# Mutations at the interface of a nanobody with shikimate kinase

The target is shikimate kinase from Actinomycetes, an enzyme that phosphorylates shikimate on the way to the aromatic amino acids. The binder is a 120-residue nanobody. None of these designs has been made or assayed, so all structures and effects on binding are computed predictions.

Target sequence: MPDARPPAPVLVLLGPAATGKSTLGALVAQRLGVPFVDLDAVADRYYPEVGWSVERLVERVGVVGRVAAEREWEPARAHATERAVAEHPGSVLALGAGHASYTDPAQLARVRAALASVPHVVLVLPSTDREHALGVLRARSLAAKGTDWRPAGHDFLAEWFDDPGTRSLAHRTLVTGTEDPAASARRLAAALG

Starting nanobody sequence: QVQLQESGGGLVQPGGSLRLSCAASGSLSAGSLLGWYRQAPGKQREQVATISRDGRANYADSVKGRFTISRDNAKNTVYLQMNSLKPEDTAVYYCNALNLETKSGLLDSWGQGTQVTVSS

The predicted pose of the binder on its target:
């Protein structure tokens, strides 16, 4: 008989954009023989359950601006996180940066409660030094996606990196430094036990 | 990736007009939002006007009635017609594309900016 799966993902990865969570998560899942889920790739199925969508977010950006629109839909991001955790037991789940970062403490509380059953919640950062980490993440984001994450003058990378709420969700931090992804995945998989 | 190139900025007297253009290279989604933003020295970048693919426009209160945004989907180009310019409109103007077809994340693309200076 295969082992019973736990009622929640076995590992949740969180952190700012461009930390390599998806690559790392896929490699760890492969080593563990479990599914990998990238919430950024599947969340569009959850947002409509509470009357949101990426299309609605874009419409709100046009009316109220990017920062205000991102605040308006925080409940939808929290909902998507709750749903992803409930729907993917036994998996490695990577959260998008906005799925673990909230200005509304009620939404952070929802996500904390949803993650309570996850045995390993890991924050992924390239460095603990703020200036160095943001420099790395910004360079990666520019090279891969052509964005510095500063729409309308607001620095989302700094917001995500600095967010004490996000840090409070994590059981531990994985600092990847200059390590290649396969080595980071081996280290993390070994630490899970 | 979408790349954006602005043109049409310059020096103009109060009451004058300018037309900004922004050409996008790359693929824009059906739900994409194009826009113009501006940043005066020492100020935060602010949204000036946005336009959806189907032509729905929104304007900052400070420019309503004076500025008109339009887009030509066949040319992947967005325009900002600026009339009755005031010294307060002096800023670097940036083109922005918010692309809906990126996976679960919204991805802004920005031009390098074009300077608009309104002074006698």
């Amino acid at each position: 008989m295969p082992d019973a799966r736990p009622p929640a993902p076995v590992l949740v990865l969180l952190g700012p954009a461009a930390t390599g969570k998806s690559t790392l998560g896929a490699l760890v899942a492969q080593r563990l023989g479990v599914p990998f889920v990238d919430l950024d790739a599947v969340a569009d199925r959850y947002y409509p359950e509470v009357g949101w969508s990426v299309e609605r977010l874009v419409e709100r950006v046009g009316v109220v601006g990017r920062v205000a629109a991102e605040r308006e839909w925080e409940p939808a991001r929290a909902h998507a996180t709750e749903r992803a955790v409930a729907e993917h037991p036994g998996s490695v789940l990577a959260l998008g940066a906005g799925h673990a970062s909230y200005t509304d403490p009620a939404q952070l509380a929802r996500v904390r409660a949803a993650l309570a059953s996850v045995p390993h919640v890991v924050l992924v950062l390239p460095s603990t030094d703020r200036e160095h980490a943001l420099g790395v993440l910004r360079a990666r984001s520019l090279a891969a996606k052509g964005t510095d994450w500063r729409p309308a003058g607001h620095d989302f990378l700094a917001e995500w990196f600095d967010d004490p709420g996000t840090r409070s969700l994590a059981h531990r931090t994985l600092v990847t430094g200059t390590e290649d992804p396969a080595a980071s995945a081996r280290r993390l998989a070994a630490a899970l036990g | 990736q979408v790349q954006l190139q602005e043109s049409g900025g310059g020096l103009v007297q109060p009451g004058g007009s300018l037309r900004l253009s922004c050409a996008a290279s790359g693929s824009l989604s059906a739900g994409s939002l194009l826009g113009w933003y501006r940043q005066a020295p020492g100020k935060q970048r602010e949204q000036v006007a946005t336009i959806s693919r189907d032509g729905r426009a929104n304007y900052a209160d400070s420019v309503k009635g004076r500025f008109t945004i339009s887009r030509d989907n066949a040319k992947n180009t967005v325009y900002l017609q600026m009339n009755s310019l005031k010294p307060e409109d002096t800023a670097v103007y940036y083109c922005n594309a918010l692309n809906l077809e990126t996976k679960s994340g919204l991805l802004d693309s920005w031009g390098q900016g074009t300077q608009v200076t309104v002074s006698s």

The site combines a helical surface, bearing target Val54, Leu57, Val58, Val61, Gly62 and Arg66, with a mostly loop segment from target Lys145 to Ala152. The nanobody meets it with all three CDRs and several framework residues. Numbering is sequential along each chain and follows no antibody scheme. Each round mutates the nanobody and compares the variant with the reference, the best design up to that point.

## Glutamate in place of Leu106 and Leu107

With glutamate in place of both Leu106 and Leu107 in CDR3, the variant is far inferior by the score. In the reference, Leu106 rests against target Val54, Leu57 and Val58, and Leu107 against target Lys145, Thr147 and Trp149. The variant has no reliably predicted binding position. Burying carboxylates against largely nonpolar surfaces is a likely cause, although the two effects cannot be separated.

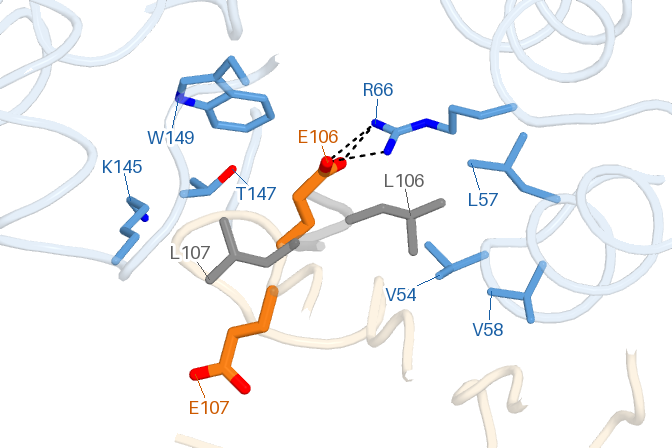
Glutamate in place of Leu106 and Leu107 near target Val54, Leu57, Val58 and Trp149, with old side chains gray, new ones orange and target residues blue. Throughout, dashed lines are the polar contacts of just the one model drawn; the discussion ignores those that don't recur across predictions.

## Glutamate in place of Leu33, aspartate in place of Ser104

This round puts glutamate in place of Leu33 in CDR1 and aspartate in place of Ser104 in CDR3. By the score it is far inferior, and its placement on the target is uncertain. Leu33 normally covers target Val58 and Val61, while Ser104 only grazes target Asp40. Either mutation could be responsible, since one brings charge to a hydrophobic patch and the other sets an acid beside an acid.

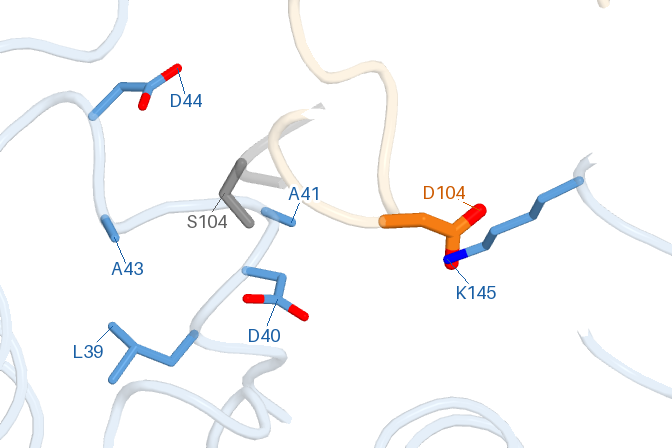
Aspartate in place of Ser104, overlaid on the earlier design's pose, near target Asp40, Asp44 and Lys145.

## Valine in place of Leu107

Valine in place of Leu107 leaves the score about level, and the reference stands. The shorter side chain only brushes target Lys145 and Thr147 and no longer reaches target Trp149. Leucine's fuller packing here appears to contribute little.

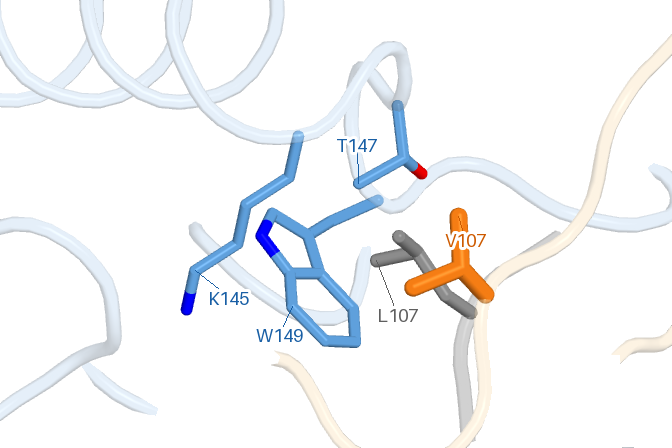
Valine in place of Leu107, with target Lys145, Thr147 and Trp149.

## Isoleucine in place of Leu33 and Leu106

Isoleucine in place of both Leu33 and Leu106 gives a design far inferior by the score. Both leucines lie on the target's hydrophobic patch, sharing target Val58, and the variant cannot be docked with confidence. Isoleucine keeps leucine's size and nonpolar character but branches nearer the backbone, which suggests that shape matters at one or both positions.

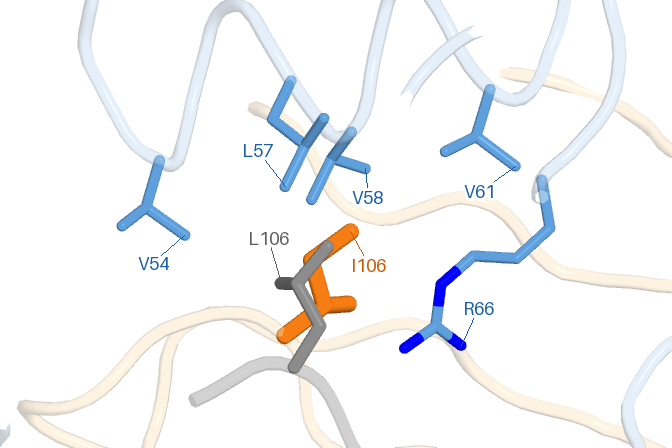
Isoleucine in place of Leu106, with target Val54, Leu57, Val58, Val61 and Arg66.

## Arginine in place of Leu98

The variant with arginine in place of Leu98 in CDR3 is far inferior by the score. Leucine sits against target Val58 and Val61, whereas arginine yields no dependable model of the complex. A long, charged side chain probably fits poorly against these valines, and nearby target Arg66 may repel it.

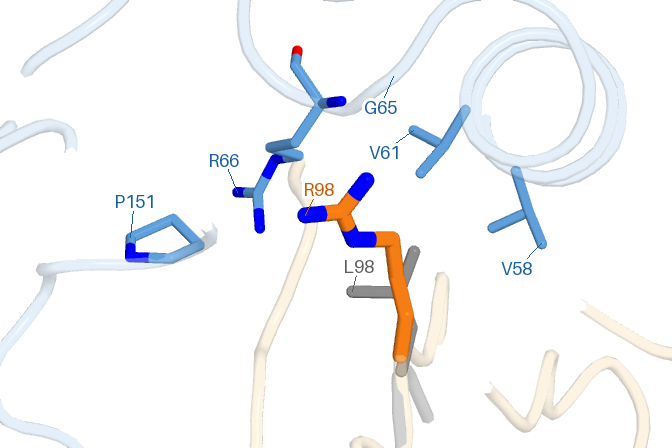
Arginine in place of Leu98, overlaid on the earlier design's pose, near target Val58, Val61 and Arg66.

## Isoleucine in place of Leu33, glycine in place of Leu107

Combining isoleucine in place of Leu33 with glycine in place of Leu107 proves far inferior by the score. The binding position is again unresolved. Glycine removes the side chain facing target Trp149 and may loosen CDR3, while isoleucine changes the shape presented to target Val58 and Val61. Ile33 is common to this round and the double-isoleucine round, which makes it suspect without isolating it.

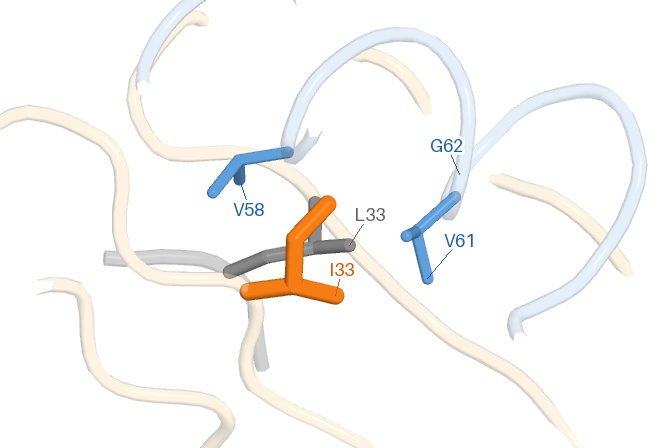
Isoleucine in place of Leu33, with target Val58, Val61 and Gly62.

## Histidine in place of Gly105 and Asp108

Histidine in place of both Gly105 and Asp108 in CDR3 is superior by the score, and this design becomes the reference. Gly105 has no stable contact, whereas His105 lies against target Asp40 and hydrogen-bonds to both it and target Lys145. His108 replaces the salt bridge to target Arg66 with a hydrogen bond and stays against target Pro151. Framework Trp110 loses contact with target Ala152.

Histidine can both donate and accept hydrogen bonds, which suits a position between an acid and a lysine. The new contacts at 105 are a plausible source of the gain, but neither mutation is tested alone.

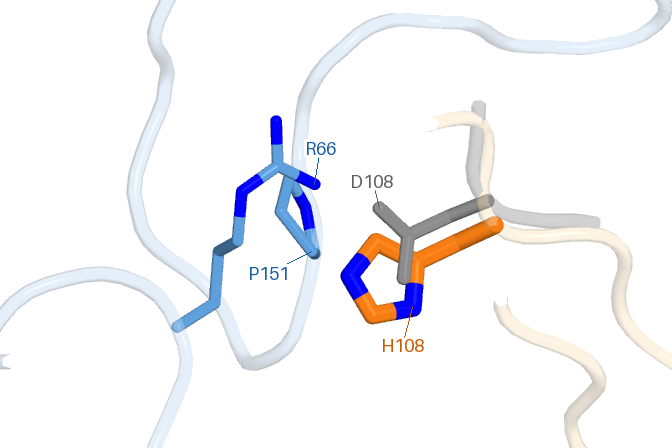
Histidine in place of Asp108, with target Arg66 and Pro151.

## Isoleucine in place of Gly31, arginine in place of Ser104

The next round has isoleucine in place of Gly31 in CDR1 and arginine in place of Ser104. It is superior by the score, and both mutations are carried forward. In the reference, Ser104 hydrogen-bonds to target Asp44 and the backbone of target Asp40. Arg104 instead lies along target Asp44 and forms salt bridges with it and target Glu55. Gly31 has marginal contact with target Val58, and Ile31 has no lasting target contact.

Neighboring contacts also shift. Binder Ser32 takes over from Leu33 on target Val58, binder Glu101 pairs with target Lys145, and binder Lys103 hydrogen-bonds to target Ser22. Binder Arg56 loses its salt bridge to target Glu59, and binder Leu100 leaves target Glu55. A positive charge among acids is the most evident explanation for the gain, though Ile31 may act indirectly.

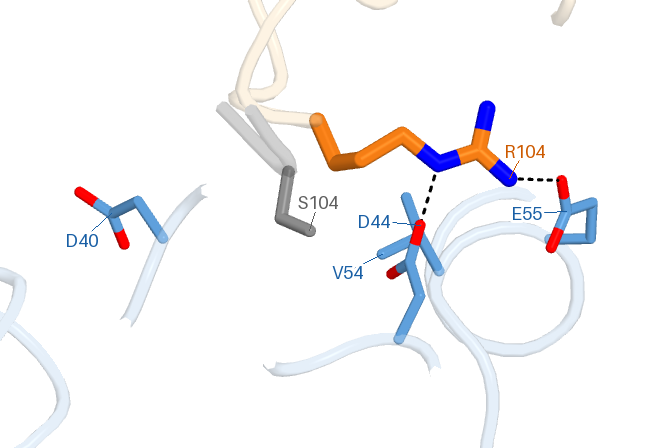
Arginine in place of Ser104, with target Asp40, Asp44, Val54 and Glu55.

## Tryptophan in place of Leu106

By the score, tryptophan in place of Leu106 is far inferior. Leucine now contacts target Leu57, Val58 and Arg66, and its backbone hydrogen-bonds to that arginine. Tryptophan keeps the packing and extends it to target Val61, but loses the hydrogen bond. Binder His105 gains packing on target Lys145, while binder Leu98 leaves target Val61 and binder Glu101 and Lys103 lose their polar contacts. The large ring seems to displace the surrounding loop.

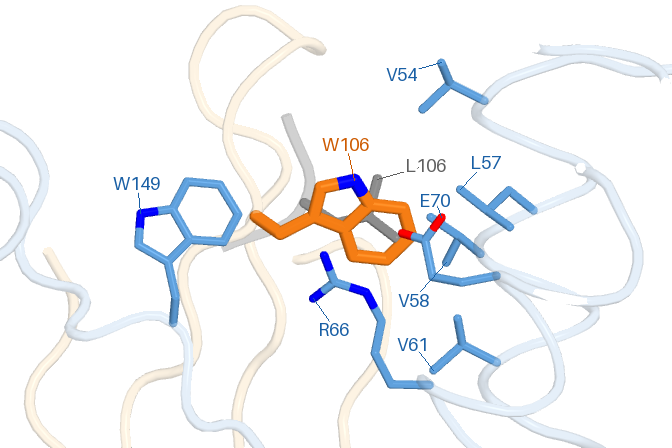
Tryptophan in place of Leu106, with target Leu57, Val58, Val61 and Arg66.

## Valine in place of Leu107, on the updated reference

On this background, valine in place of Leu107 is roughly equal to the reference by the score and is not retained. Valine touches target Thr147 but gives up target Lys145 and Trp149, and the salt bridge from binder Glu101 disappears. As before, position 107 tolerates a smaller hydrophobic residue.

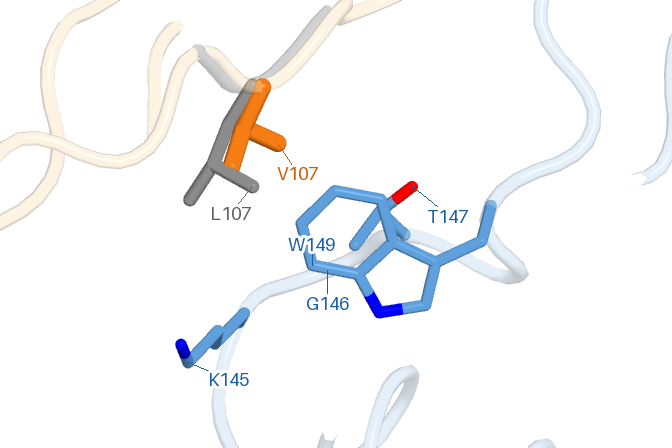
Valine in place of Leu107, with target Lys145, Gly146, Thr147 and Trp149.

## Tyrosine in place of Leu106

Tyrosine in place of Leu106 is inferior by the score. It preserves the backbone hydrogen bond to target Arg66 and reaches target Val54 and Trp73, but leaves target Val58. Binder Ser32 also leaves that valine, and binder Glu101 and Lys103 lose their polar contacts, although binder Arg56 regains target Glu59. The aromatic ring apparently finds new surface at the expense of the existing fit.

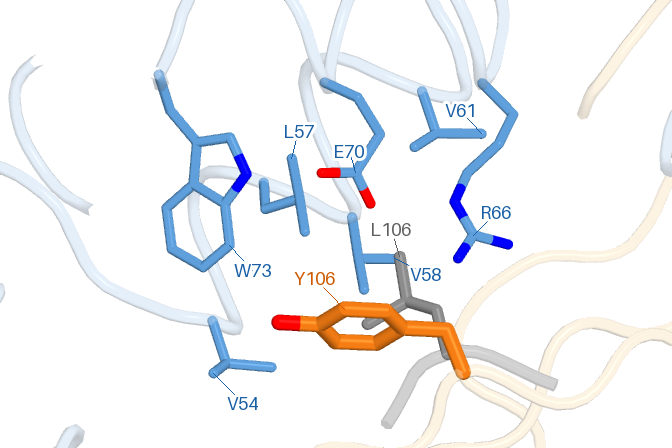
Tyrosine in place of Leu106, with target Val54, Leu57, Val58, Arg66 and Trp73.

## Valine in place of Leu106

A design with valine in place of Leu106 is inferior by the score. Valine holds target Val58 and Arg66, including the backbone hydrogen bond, but falls short of target Leu57. Binder Arg104 also loses its salt bridge to target Glu55. Together with the aromatic variants, this suggests a pocket closely matched to leucine's size and shape.

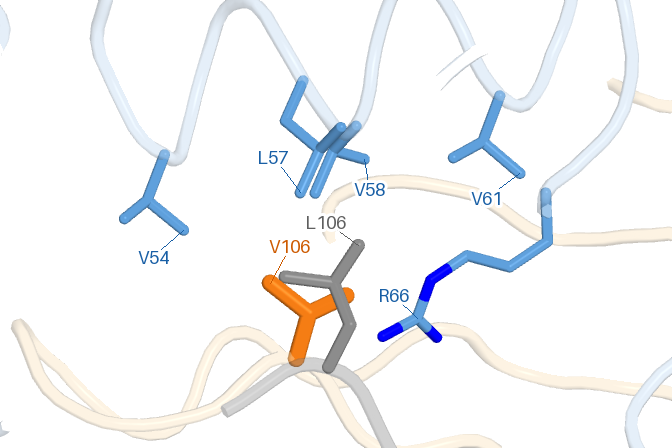
Valine in place of Leu106, with target Leu57, Val58 and Arg66.

## Tryptophan in place of Asn58, phenylalanine in place of His108

With tryptophan in place of Asn58 in CDR2 and phenylalanine in place of His108, the design is far inferior by the score. No trustworthy binding position emerges. Asn58 lies against target Gly62 and Val63, where tryptophan may be too bulky, and phenylalanine cannot reproduce histidine's hydrogen bond to target Arg66. Either change, or both, could account for the result.

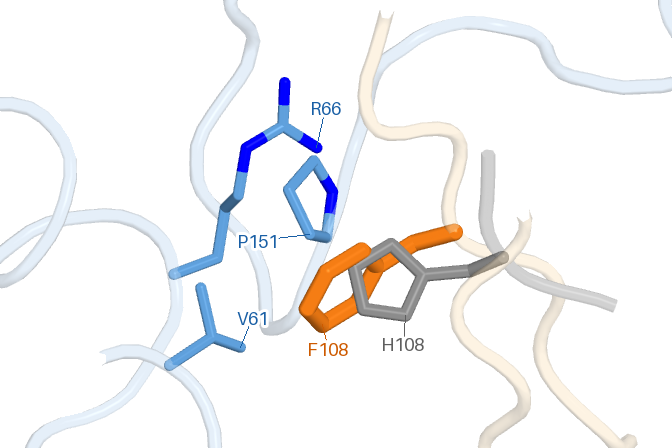
Phenylalanine in place of His108, with target Val61, Arg66 and Pro151.

## Valine in place of Leu100

Valine in place of Leu100 in CDR3 is superior by the score and joins the reference. Both side chains rest on target Val54, so the contacts do not explain the gain. A shorter, less flexible side chain may cover the same surface at a lower conformational cost.

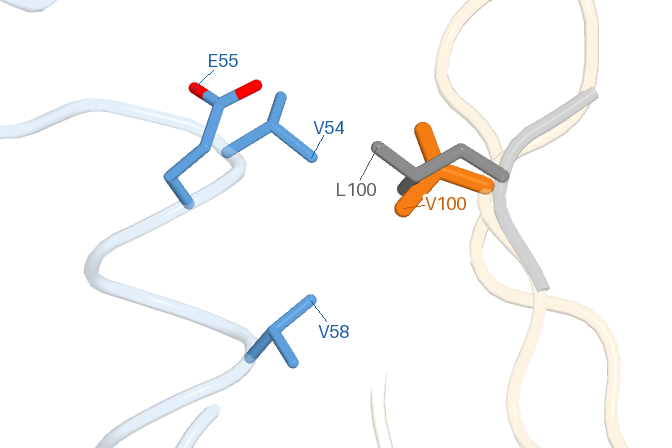
Valine in place of Leu100, with target Val54, Glu55 and Val58.

## Histidine in place of Asn58

The score is essentially unchanged by histidine in place of Asn58, so asparagine stays. Histidine lies against the same target residues, Gly62 and Val63, while binder Leu107 loses contact with target Lys145. The position seems to accept a modest polar ring without benefiting from it.

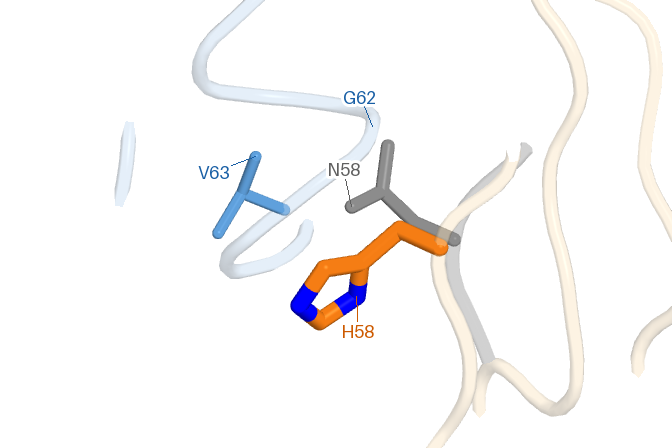
Histidine in place of Asn58, with target Gly62 and Val63.

## Proline in place of Arg56 and Leu106

Proline in place of both Arg56 in CDR2 and Leu106 is inferior by the score. Arg56 has only slight contact with target Glu59, and Pro56 has no persistent contact. Pro106 keeps target Leu57, Val58 and the backbone hydrogen bond to target Arg66, but trades packing on that arginine for target Val54. Binder Leu33 replaces Ser32 on target Val58, and the salt bridges from binder Glu101 to target Lys145 and binder Arg104 to target Glu55 are lost. Proline's constrained backbone could distort either loop.

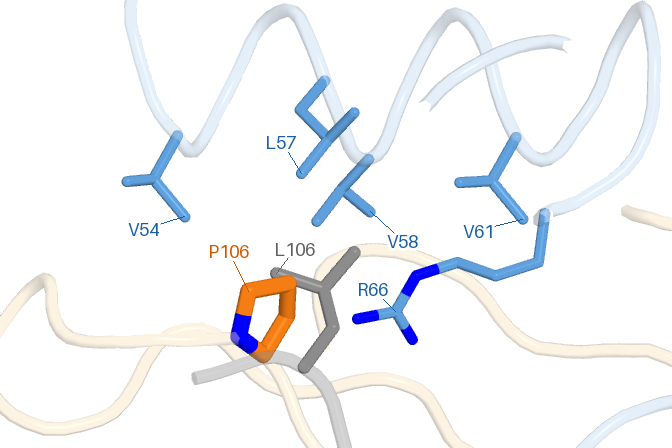
Proline in place of Leu106, with target Val54, Leu57, Val58 and Arg66.

## Aspartate in place of Glu101

Aspartate in place of Glu101 in CDR3 yields a design superior by the score, which becomes the reference. Either acid forms a salt bridge with target Lys145, so the contacts alone offer no explanation. The shorter side chain may hold its charge more steadily beside the lysine.

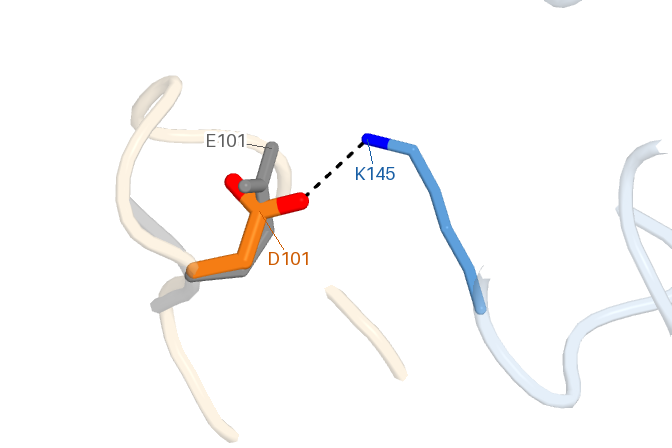
Aspartate in place of Glu101, with target Lys145.

## Lysine in place of His105

Lysine in place of His105 is on a par with the reference by the score, and histidine is kept. Both residues lie against target Asp40 and Trp149. Lysine forms a salt bridge with the aspartate but gives up histidine's hydrogen bonds to it and to target Lys145. The gain and loss appear to cancel.

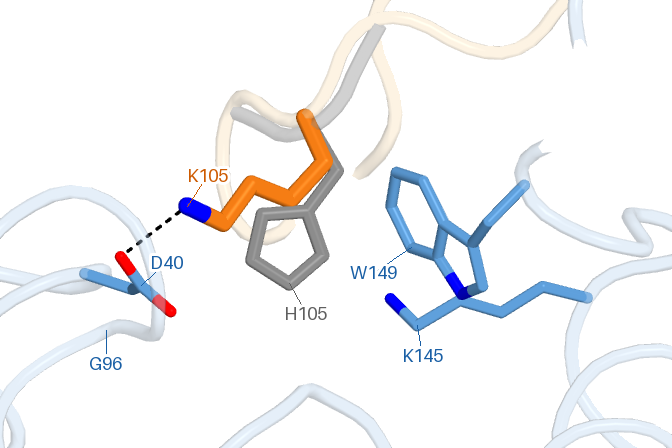
Lysine in place of His105, with target Asp40, Lys145 and Trp149.

## The final design

The best design carries isoleucine in place of Gly31, valine in place of Leu100, aspartate in place of Glu101, arginine in place of Ser104, and histidine in place of both Gly105 and Asp108. It is far superior to the starting nanobody by the score, and its interface is predicted with confidence.

Final nanobody sequence: QVQLQESGGGLVQPGGSLRLSCAASGSLSAISLLGWYRQAPGKQREQVATISRDGRANYADSVKGRFTISRDNAKNTVYLQMNSLKPEDTAVYYCNALNVDTKRHLLHSWGQGTQVTVSS

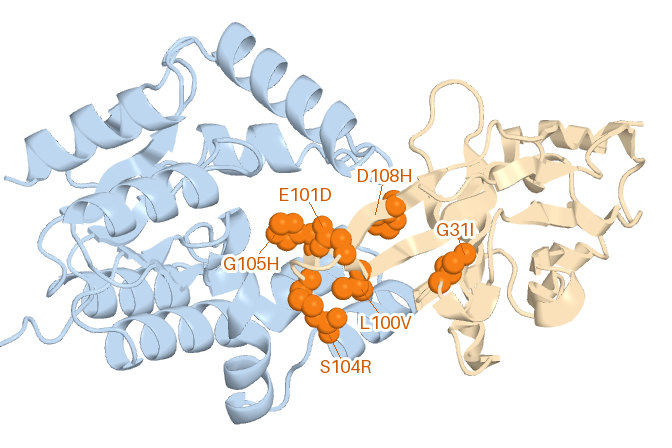
The final complex, with the target pale blue, the binder pale orange and side chains that differ from the start as orange spheres.

## What the target asks of a binder

The predictions favor a closely fitted hydrophobic center over target Val54, Leu57, Val58 and Val61. Leucine at binder position 106 outperforms larger and smaller replacements, leucine outperforms arginine at 98, and valine is preferred at 100. Leu33 is best kept, although it is only ever mutated alongside another residue. Position 107 accepts leucine or valine, and 58 accepts asparagine or histidine.

Around this center, the predictions favor complementary polar groups in CDR3: aspartate at 101 for target Lys145, arginine at 104 for target Asp44 and Glu55, histidine or lysine at 105 for target Asp40, and a hydrogen-bonding residue at 108 for target Arg66. The evidence for Arg104 and His108 comes from paired mutations. In the final model, binder Lys103 also engages target Ser22 and Asp38.

The changes to avoid are charges on the hydrophobic patch, aromatic bulk or a shortened side chain at 106 and, less certainly, an acid at 104. Reaching more target surface does not by itself improve predicted binding when it disturbs the fit of neighboring residues.